# Shaping a minibinder against an Isoptericola pyridoxamine 5'-phosphate oxidase family protein

Target sequence: MTVPPQGPPPPADPDLVADARRVLTAVRYLVLATVDADGAPHASPVFFTQAGRDLYWVSNPRAHHSRNVATEPRVDAVVFDSTRAIGAGEAVYVTGRARQVPDDELAERCAAAYADPRGLSPFTPAELSGESDLRLYVLTVDEWFLHAPGSHPTRGGGTDRRLYVDLP

Starting minibinder, 77 residues: GIVEKMRKVFDEFINGDPSFEVFMKVTSVAEEYAKEVKKGNVSKEEKKEAKELLRAGIKVIEEQDYSESVLHQVLKV

The two are predicted to dock like this:
Amino acid sequence: MTVPPQGPPPPADPDLVADARRVLTAVRYLVLATVDADGAPHASPVFFTQAGRDLYWVSNPRAHHSRNVATEPRVDAVVFDSTRAIGAGEAVYVTGRARQVPDDELAERCAAAYADPRGLSPFTPAELSGESDLRLYVLTVDEWFLHAPGSHPTRGGGTDRRLYVDLP
Amino acid sequence: GIVEKMRKVFDEFINGDPSFEVFMKVTSVAEEYAKEVKKGNVSKEEKKEAKELLRAGIKVIEEQDYSESVLHQVLKV
Repeated sequence: MTVPPQGPPPPADPDLVADARRVLTAVRYLVLATVDADGAPHASPVFFTQAGRDLYWVSNPRAHHSRNVATEPRVDAVVFDSTRAIGAGEAVYVTGRARQVPDDELAERCAAAYADPRGLSPFTPAELSGESDLRLYVLTVDEWFLHAPGSHPTRGGGTDRRLYVDLP
Repeated sequence: GIVEKMRKVFDEFINGDPSFEVFMKVTSVAEEYAKEVKKGNVSKEEKKEAKELLRAGIKVIEEQDYSESVLHQVLKV
């Protein structure tokens, strides 16, 4: 695919990590990009939580996006705050690999996924296994990028960019 | 009350417009309902109706490939 912006990105803004975390905390849904068996793209909004470099959601394994992940785990995602004024939109872009969490990891991963349950009842391992219609999914993030509008005084450069963010 | 508001929003979604915009309203009113249950502001009869709405809403969510997890979390209250 084509060349990213020429030369290295602008020097790291010390607030990049803070801004990415703010977006990830404020926005409750990510749009998951998956690929059908025939190569067609599919976009699915999922309600997610975060623990470190892991993004979690709960879905039926028969859902379109769940079936796609089962055959092609490489995914893209965007966490986009569309509530801002035009030109001030914020987004975090994510590349990574998604999978269903297997039963032997559920206790640990449910604890991580629901450490901050946002006022809703957390799912338990029993609710995400066995005869349940639901399973836990995890996107293990490879890369995080923060949207930088071209007009931003220090991050821009005359054209919109996706700035790499080293989130720990 | 909250279940009457819930009924109107879910009716639009289930019987009318299953768009993502209406889906977002569905999840918002479901979360509001859960808060009112925790405050003790929802009767047993109202909870029965709300659970029926949630289950019907989940079926539409699955058809549209939206996120069903919030309504499942609300069903637990």

The site on this oxidase family protein has a mixed character. Binder helix 2 lies against target Arg28, Tyr29 and Pro45. A binder loop reaches a polar cluster of target His42, Ser44, His64 and His65, then follows the strand from Pro45 to Phe47. Binder helix 4 covers a hydrophobic patch of target Phe47, Val58, Leu120, Phe123 and Leu134, with Glu127 nearby.

All structures and binding changes here come from computation rather than laboratory measurement. Each variant is compared with the baseline, the best design so far, beginning with the starting minibinder.

## F23L + D65N + H72A + Q73Y

This variant is computed to be strongly unfavorable, and the model cannot place it reliably. Binder Asp65 hydrogen-bonds to target His42, Ser44 and His65, and asparagine removes its charge. The other replacements alter packing against target Tyr29 and the hydrophobic patch, so no single cause stands out.

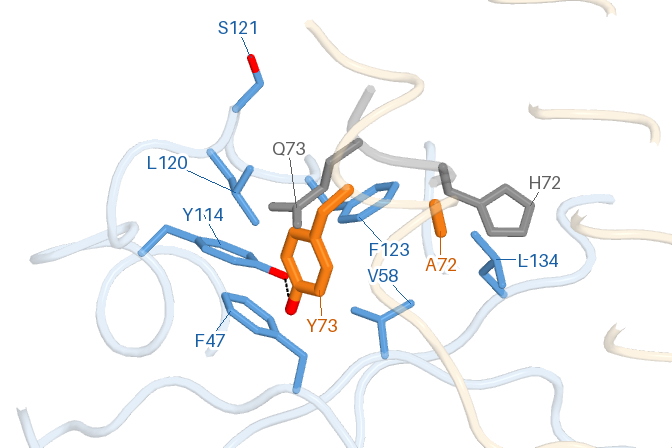
Q73Y and H72A near target Leu120, Phe123 and Leu134, with old side chains gray, new ones orange and target residues blue. Throughout, dashed lines are the polar contacts of just the one model drawn; a bond that most other predictions lack is treated as absent in the text.

## D65H + E68Y

The pair gives a large predicted loss and no dependable binding geometry. Histidine may fit the polar cluster less well than a compact carboxylate, while tyrosine adds a bulky ring where binder Glu68 rests against target Leu134.

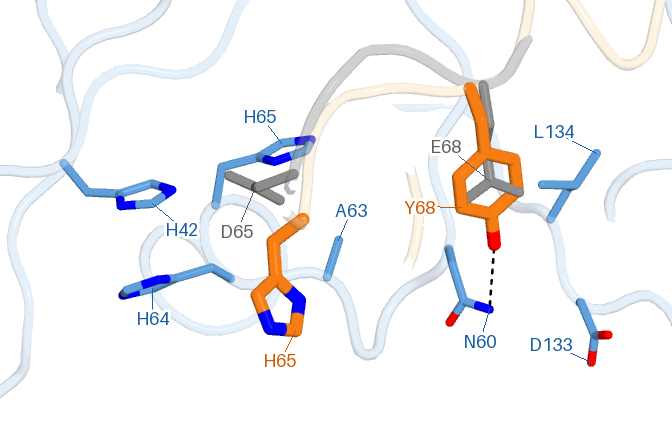
D65H and E68Y beside target His42, His64, His65 and Leu134.

## E31Q + E68L

With these replacements the design ranks far lower, and its placement becomes uncertain. Glutamine cannot keep the salt bridge from binder Glu31 to target Arg28, and leucine removes another charge beside target Leu134. Either change could matter.

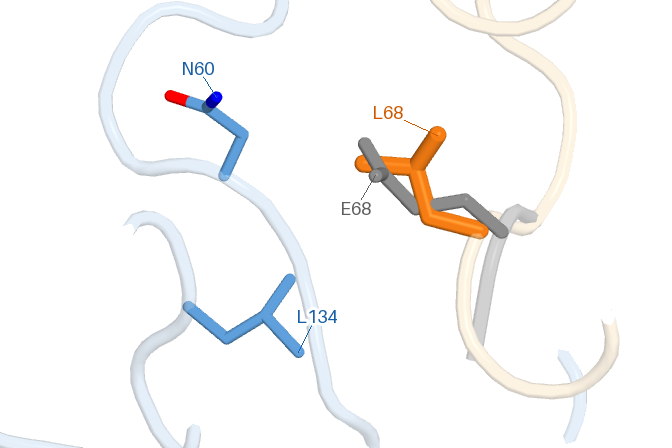
E68L near target Asn60 and Leu134.

## D65G + S67V + S69F

By the model, this variant is much less likely to bind. Its contacts are unresolved, but glycine deletes the side chain serving the polar cluster. Valine and phenylalanine may also crowd the spaces that small binder serines occupy beside target Val46 and Val58.

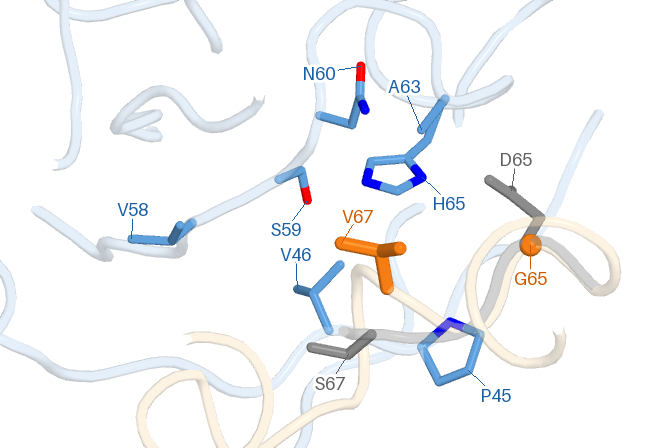
D65G and S67V laid onto the earlier design's pose, near target Pro45, Val46, Val58 and His65.

## H72V + Q73V

The modelled interaction gets much weaker, with no settled arrangement. In the baseline, binder His72 and Gln73 both touch target Phe123, and Gln73 hydrogen-bonds to the target Ser121 backbone. Valine offers less reach, no polar group and a poor helix propensity, any of which might contribute.

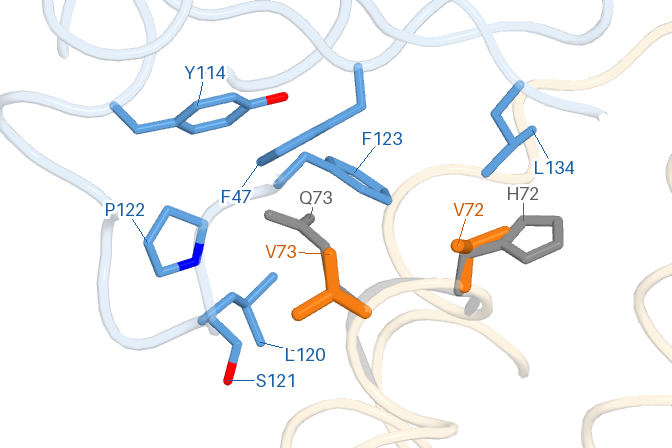
Q73V and H72V laid onto the earlier design's pose, near target Leu120, Ser121, Phe123 and Leu134.

## F20Y + D65E

These conservative replacements bring a large predicted loss, leaving the complex poorly defined. Glutamate keeps the charge of binder Asp65 but is longer, suggesting that the polar cluster is sensitive to geometry. The hydroxyl added near target Pro45 is another possible cause.

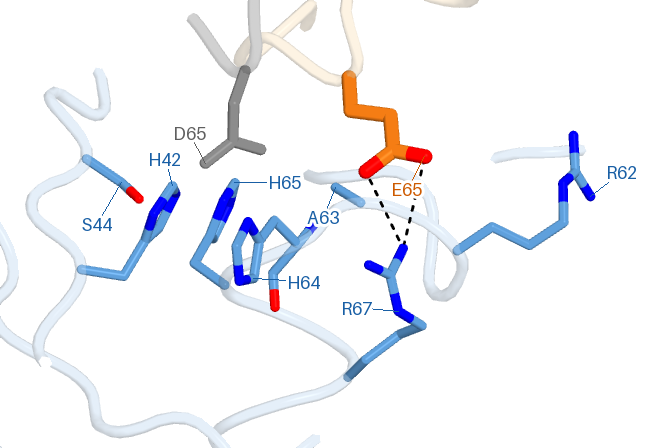
D65E among target His42, Ser44, His64 and His65.

## Y66W + S67D + K76H

This combination ranks far lower and cannot be positioned with confidence. Aspartate puts a charge where binder Ser67 bonds to the target backbone, and tryptophan enlarges a residue that only grazes target Pro45. Histidine, short and mostly neutral, probably forfeits the salt bridge from binder Lys76 to target Glu127.

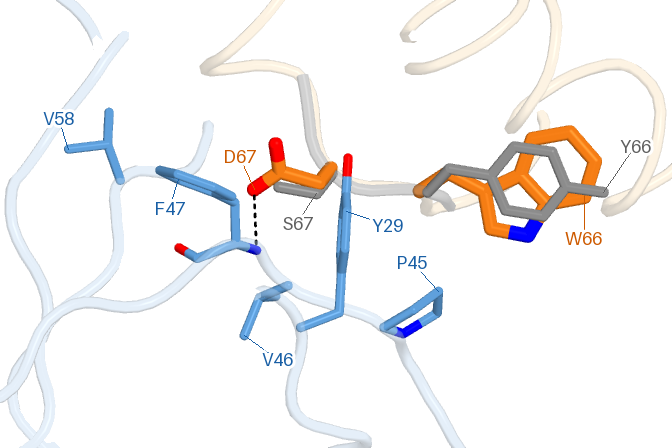
S67D and Y66W near target Tyr29, Pro45, Val46 and Phe47.

## F23H + K38S + K76G

The computed effect is strongly unfavorable, and no reliable complex emerges. Glycine removes the side chain linking the binder to target Pro122 and Glu127, and may loosen helix 4. The changes beside target Tyr29 and Gly119 could also contribute.

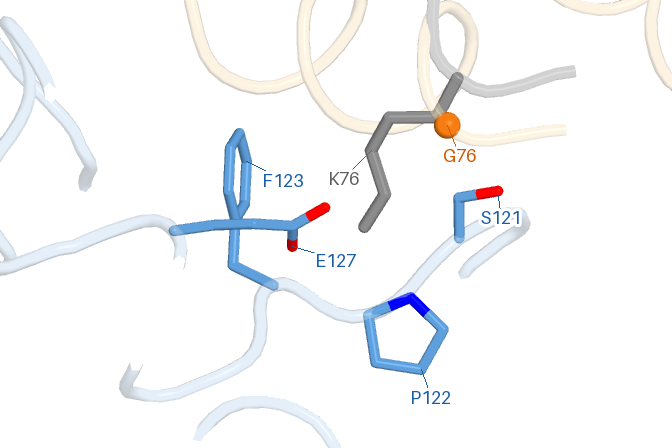
K76G beside target Ser121, Pro122, Phe123 and Glu127.

## F20H + E31D + Y66F

This variant ranks lower, and its new contacts are uncertain. Histidine is a more polar partner for target Pro45 than binder Phe20, and the shorter aspartate may struggle to reach target Arg28. Binder Tyr66 has little contact to lose.

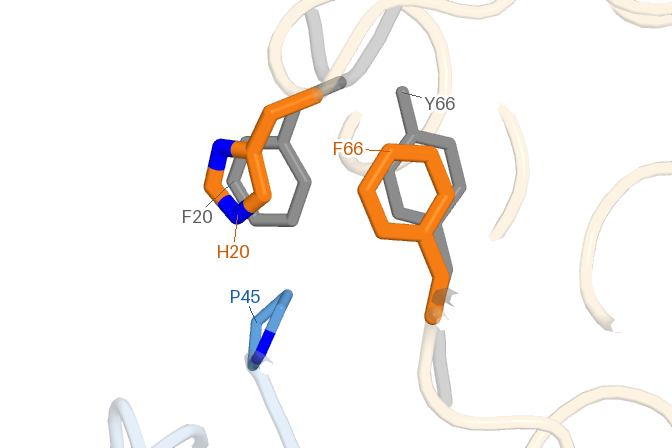
F20H and Y66F around target Pro45.

## Y66F + E68S + S69E + Q73R

The result is a predicted loss. Binder Glu69 gains a hydrogen bond to the target Val58 backbone, and binder Arg73 reaches target Tyr114. However, binder position 68 releases target Leu134, while binder Ser67 loses its packing on target Tyr29 and its backbone bond to Pro45. The additions apparently fail to compensate for a less well seated loop.

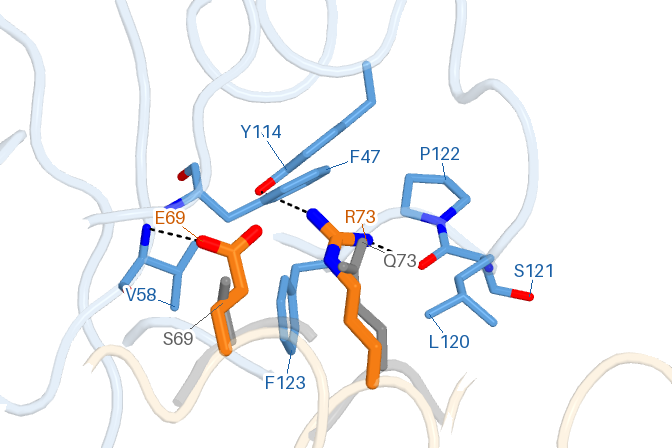
Q73R and S69E near target Val58, Tyr114, Leu120 and Phe123.

## F20M + F23L + T27D + K76R

This set is computed to be favorable and becomes the baseline. Where binder Thr27 only brushes target Tyr29, Asp27 packs against it and forms a hydrogen bond, a natural pairing of carboxylate and phenol. Binder Leu23 retains contact with that ring, and the flexible Met20 touches both it and target Pro45.

Binder Arg76 keeps the links to target Pro122 and Glu127 and adds a hydrogen bond to the Ser121 backbone, as its broad guanidinium group allows. Elsewhere, binder Glu68 gains a backbone bond to target Val58, while binder Ser67 and Ser69 lose some packing. The new hydrogen bonds may explain the gain, but no replacement is isolated.

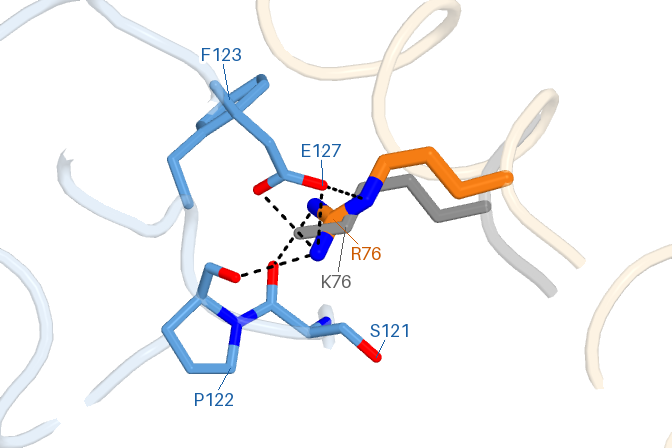
K76R beside target Ser121, Pro122 and Glu127.

## D27A + E62Q

The modelled interaction becomes far weaker, without a trustworthy placement. Alanine cannot hydrogen-bond to target Tyr29. Since binder Glu62 makes no lasting target contact, losing Asp27 is the likelier cause, though the effects are not separated.

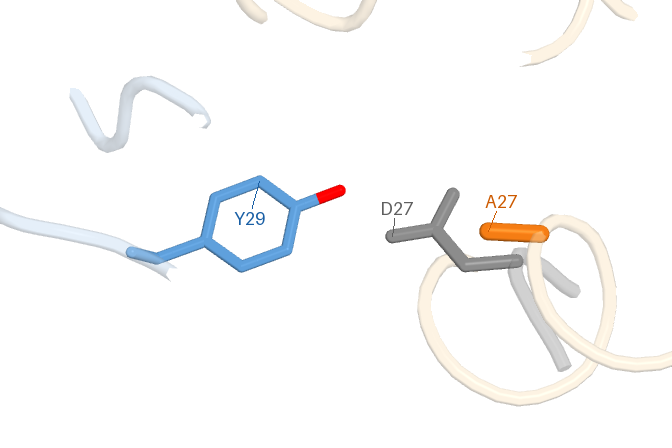
D27A next to target Tyr29.

## K5E + V70L

This pair yields a predicted gain and is carried forward. Binder Leu70 touches target Phe47 and Leu120 as valine does, perhaps filling the space better. Binder Ser67 now pairs backbone to backbone with target Phe47 and bonds to Ser59 and the Val58 backbone, which binder Glu68 releases. Binder Glu5 has no persistent target contact, but an indirect contribution remains possible.

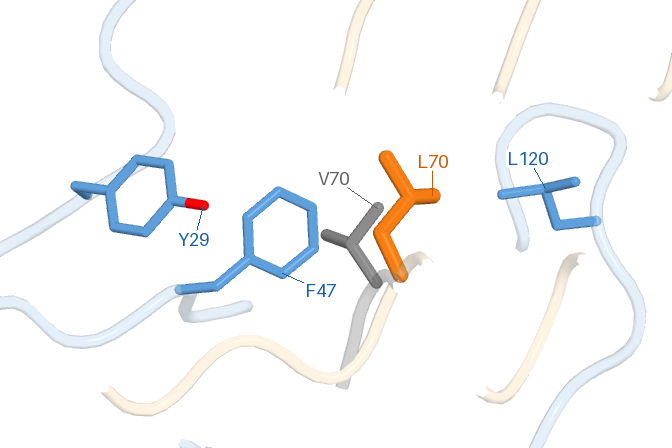
V70L near target Tyr29, Phe47 and Leu120.

## S69A + H72Q

The variant ranks far lower. Both new side chains keep their predecessors' packing partners, but binder Ser67 loses its backbone pairing with target Phe47 and its bonds to Val58 and Ser59. These helix 4 positions may therefore influence how the neighboring loop sits.

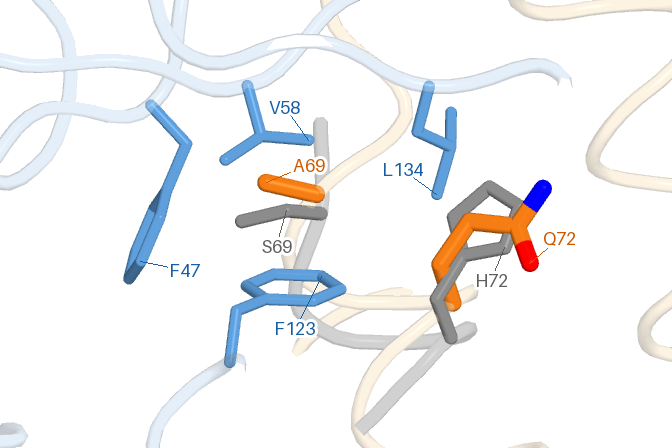
S69A and H72Q near target Val58, Phe123 and Leu134.

## D27L + S69E + V74I + R76K

By the model, binding becomes much less likely, and the interface is unresolved. Leucine cannot reproduce the hydrogen bond to target Tyr29, and lysine may give up the one to target Ser121. Glutamate brings charge to the hydrophobic patch, while isoleucine alters a marginal contact with target Leu120.

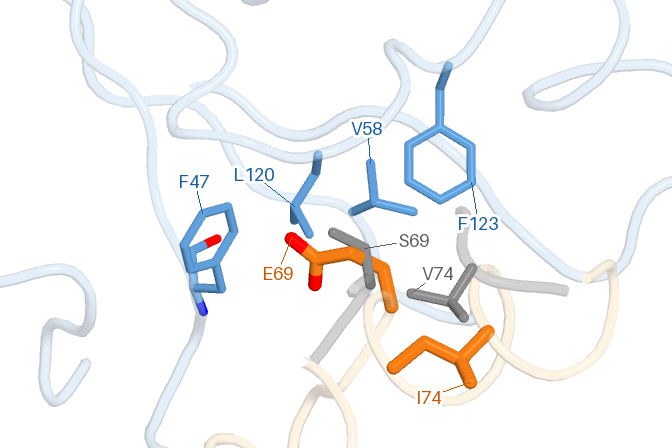
S69E and V74I near target Val58, Leu120 and Phe123.

## L23F + G57A + L70V + R76K

These replacements produce a large predicted loss. Binder Phe23 and Val70 keep the same partners, and Ala57 makes no stable target contact. Binder Lys76 lacks arginine's bond to target Ser121, binder Met20 leaves target Tyr29, and binder Ser67 loses bonds to target Phe47 and Ser59. Restoring the starting residues seems to undo part of the improved fit, although G57A may contribute.

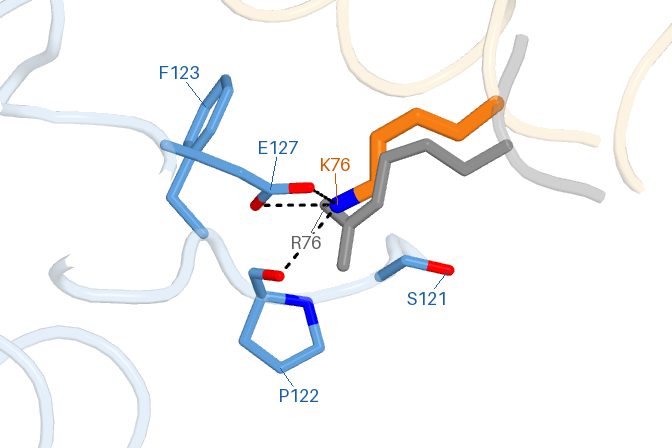
R76K beside target Ser121, Pro122 and Glu127.

## K8E + M24L + Q64M

This variant ranks higher and becomes the baseline. Binder Leu24 lies against target Tyr29 as methionine does, while binder Glu8 and Met64 have no sustained target contact. Binder Asp65 regains packing against target His65, but the contacts do not clearly explain the gain.

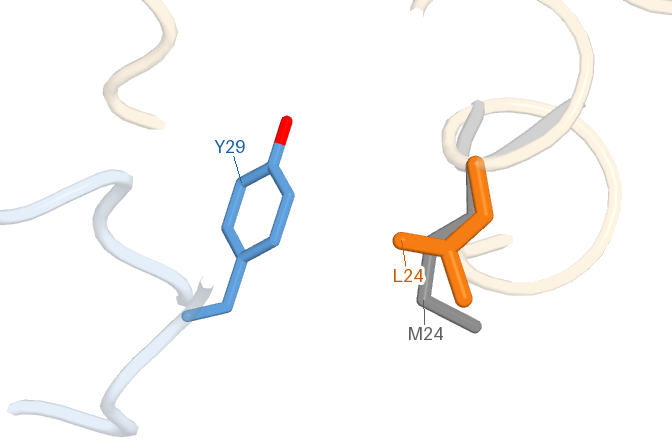
M24L next to target Tyr29.

## The resulting design

The best design carries K5E + K8E + F20M + F23L + M24L + T27D + Q64M + V70L + K76R. It ranks far above the start, with a confidently predicted interface.

Final sequence: GIVEEMREVFDEFINGDPSMEVLLKVDSVAEEYAKEVKKGNVSKEEKKEAKELLRAGIKVIEEMDYSESLLHQVLRV

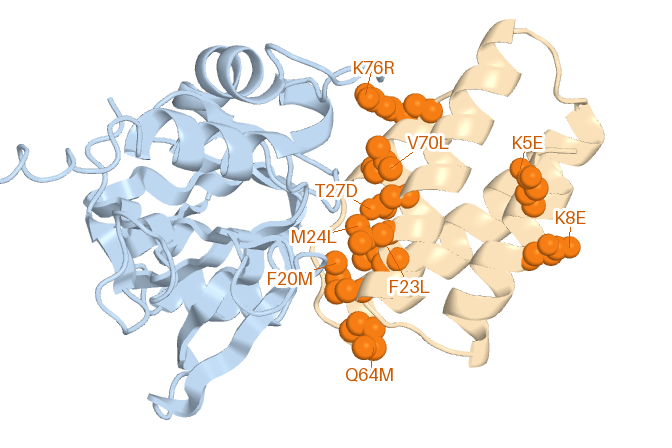
The final complex, with the target pale blue, the binder pale orange and side chains that differ from the start as orange spheres.

## What this target wants from a binder

On binder helix 2, the predictions favor surrounding target Tyr29 with aliphatic side chains at positions 20, 23 and 24 and a hydrogen-bonding aspartate at 27, while Glu31 pairs with target Arg28.

In the binder loop, they favor short polar residues: Asp65 for the target's histidine-rich cluster, and Ser67 lying close along the target backbone. On binder helix 4, they favor Ser69, Leu70, His72 and Gln73 over the hydrophobic patch, with Arg76 engaging target Glu127 and the backbone of Ser121 and Pro122.

Because every variant combines replacements, these preferences are inferences. Still, all variants that alter binder positions 31, 65, 67, 68, 69, 72 or 73 rank lower, as do those that remove Asp27 or shorten residue 76. The predictions favor leaving that network intact and avoiding extra bulk or charge that could unseat the loop, even when it offers new contacts.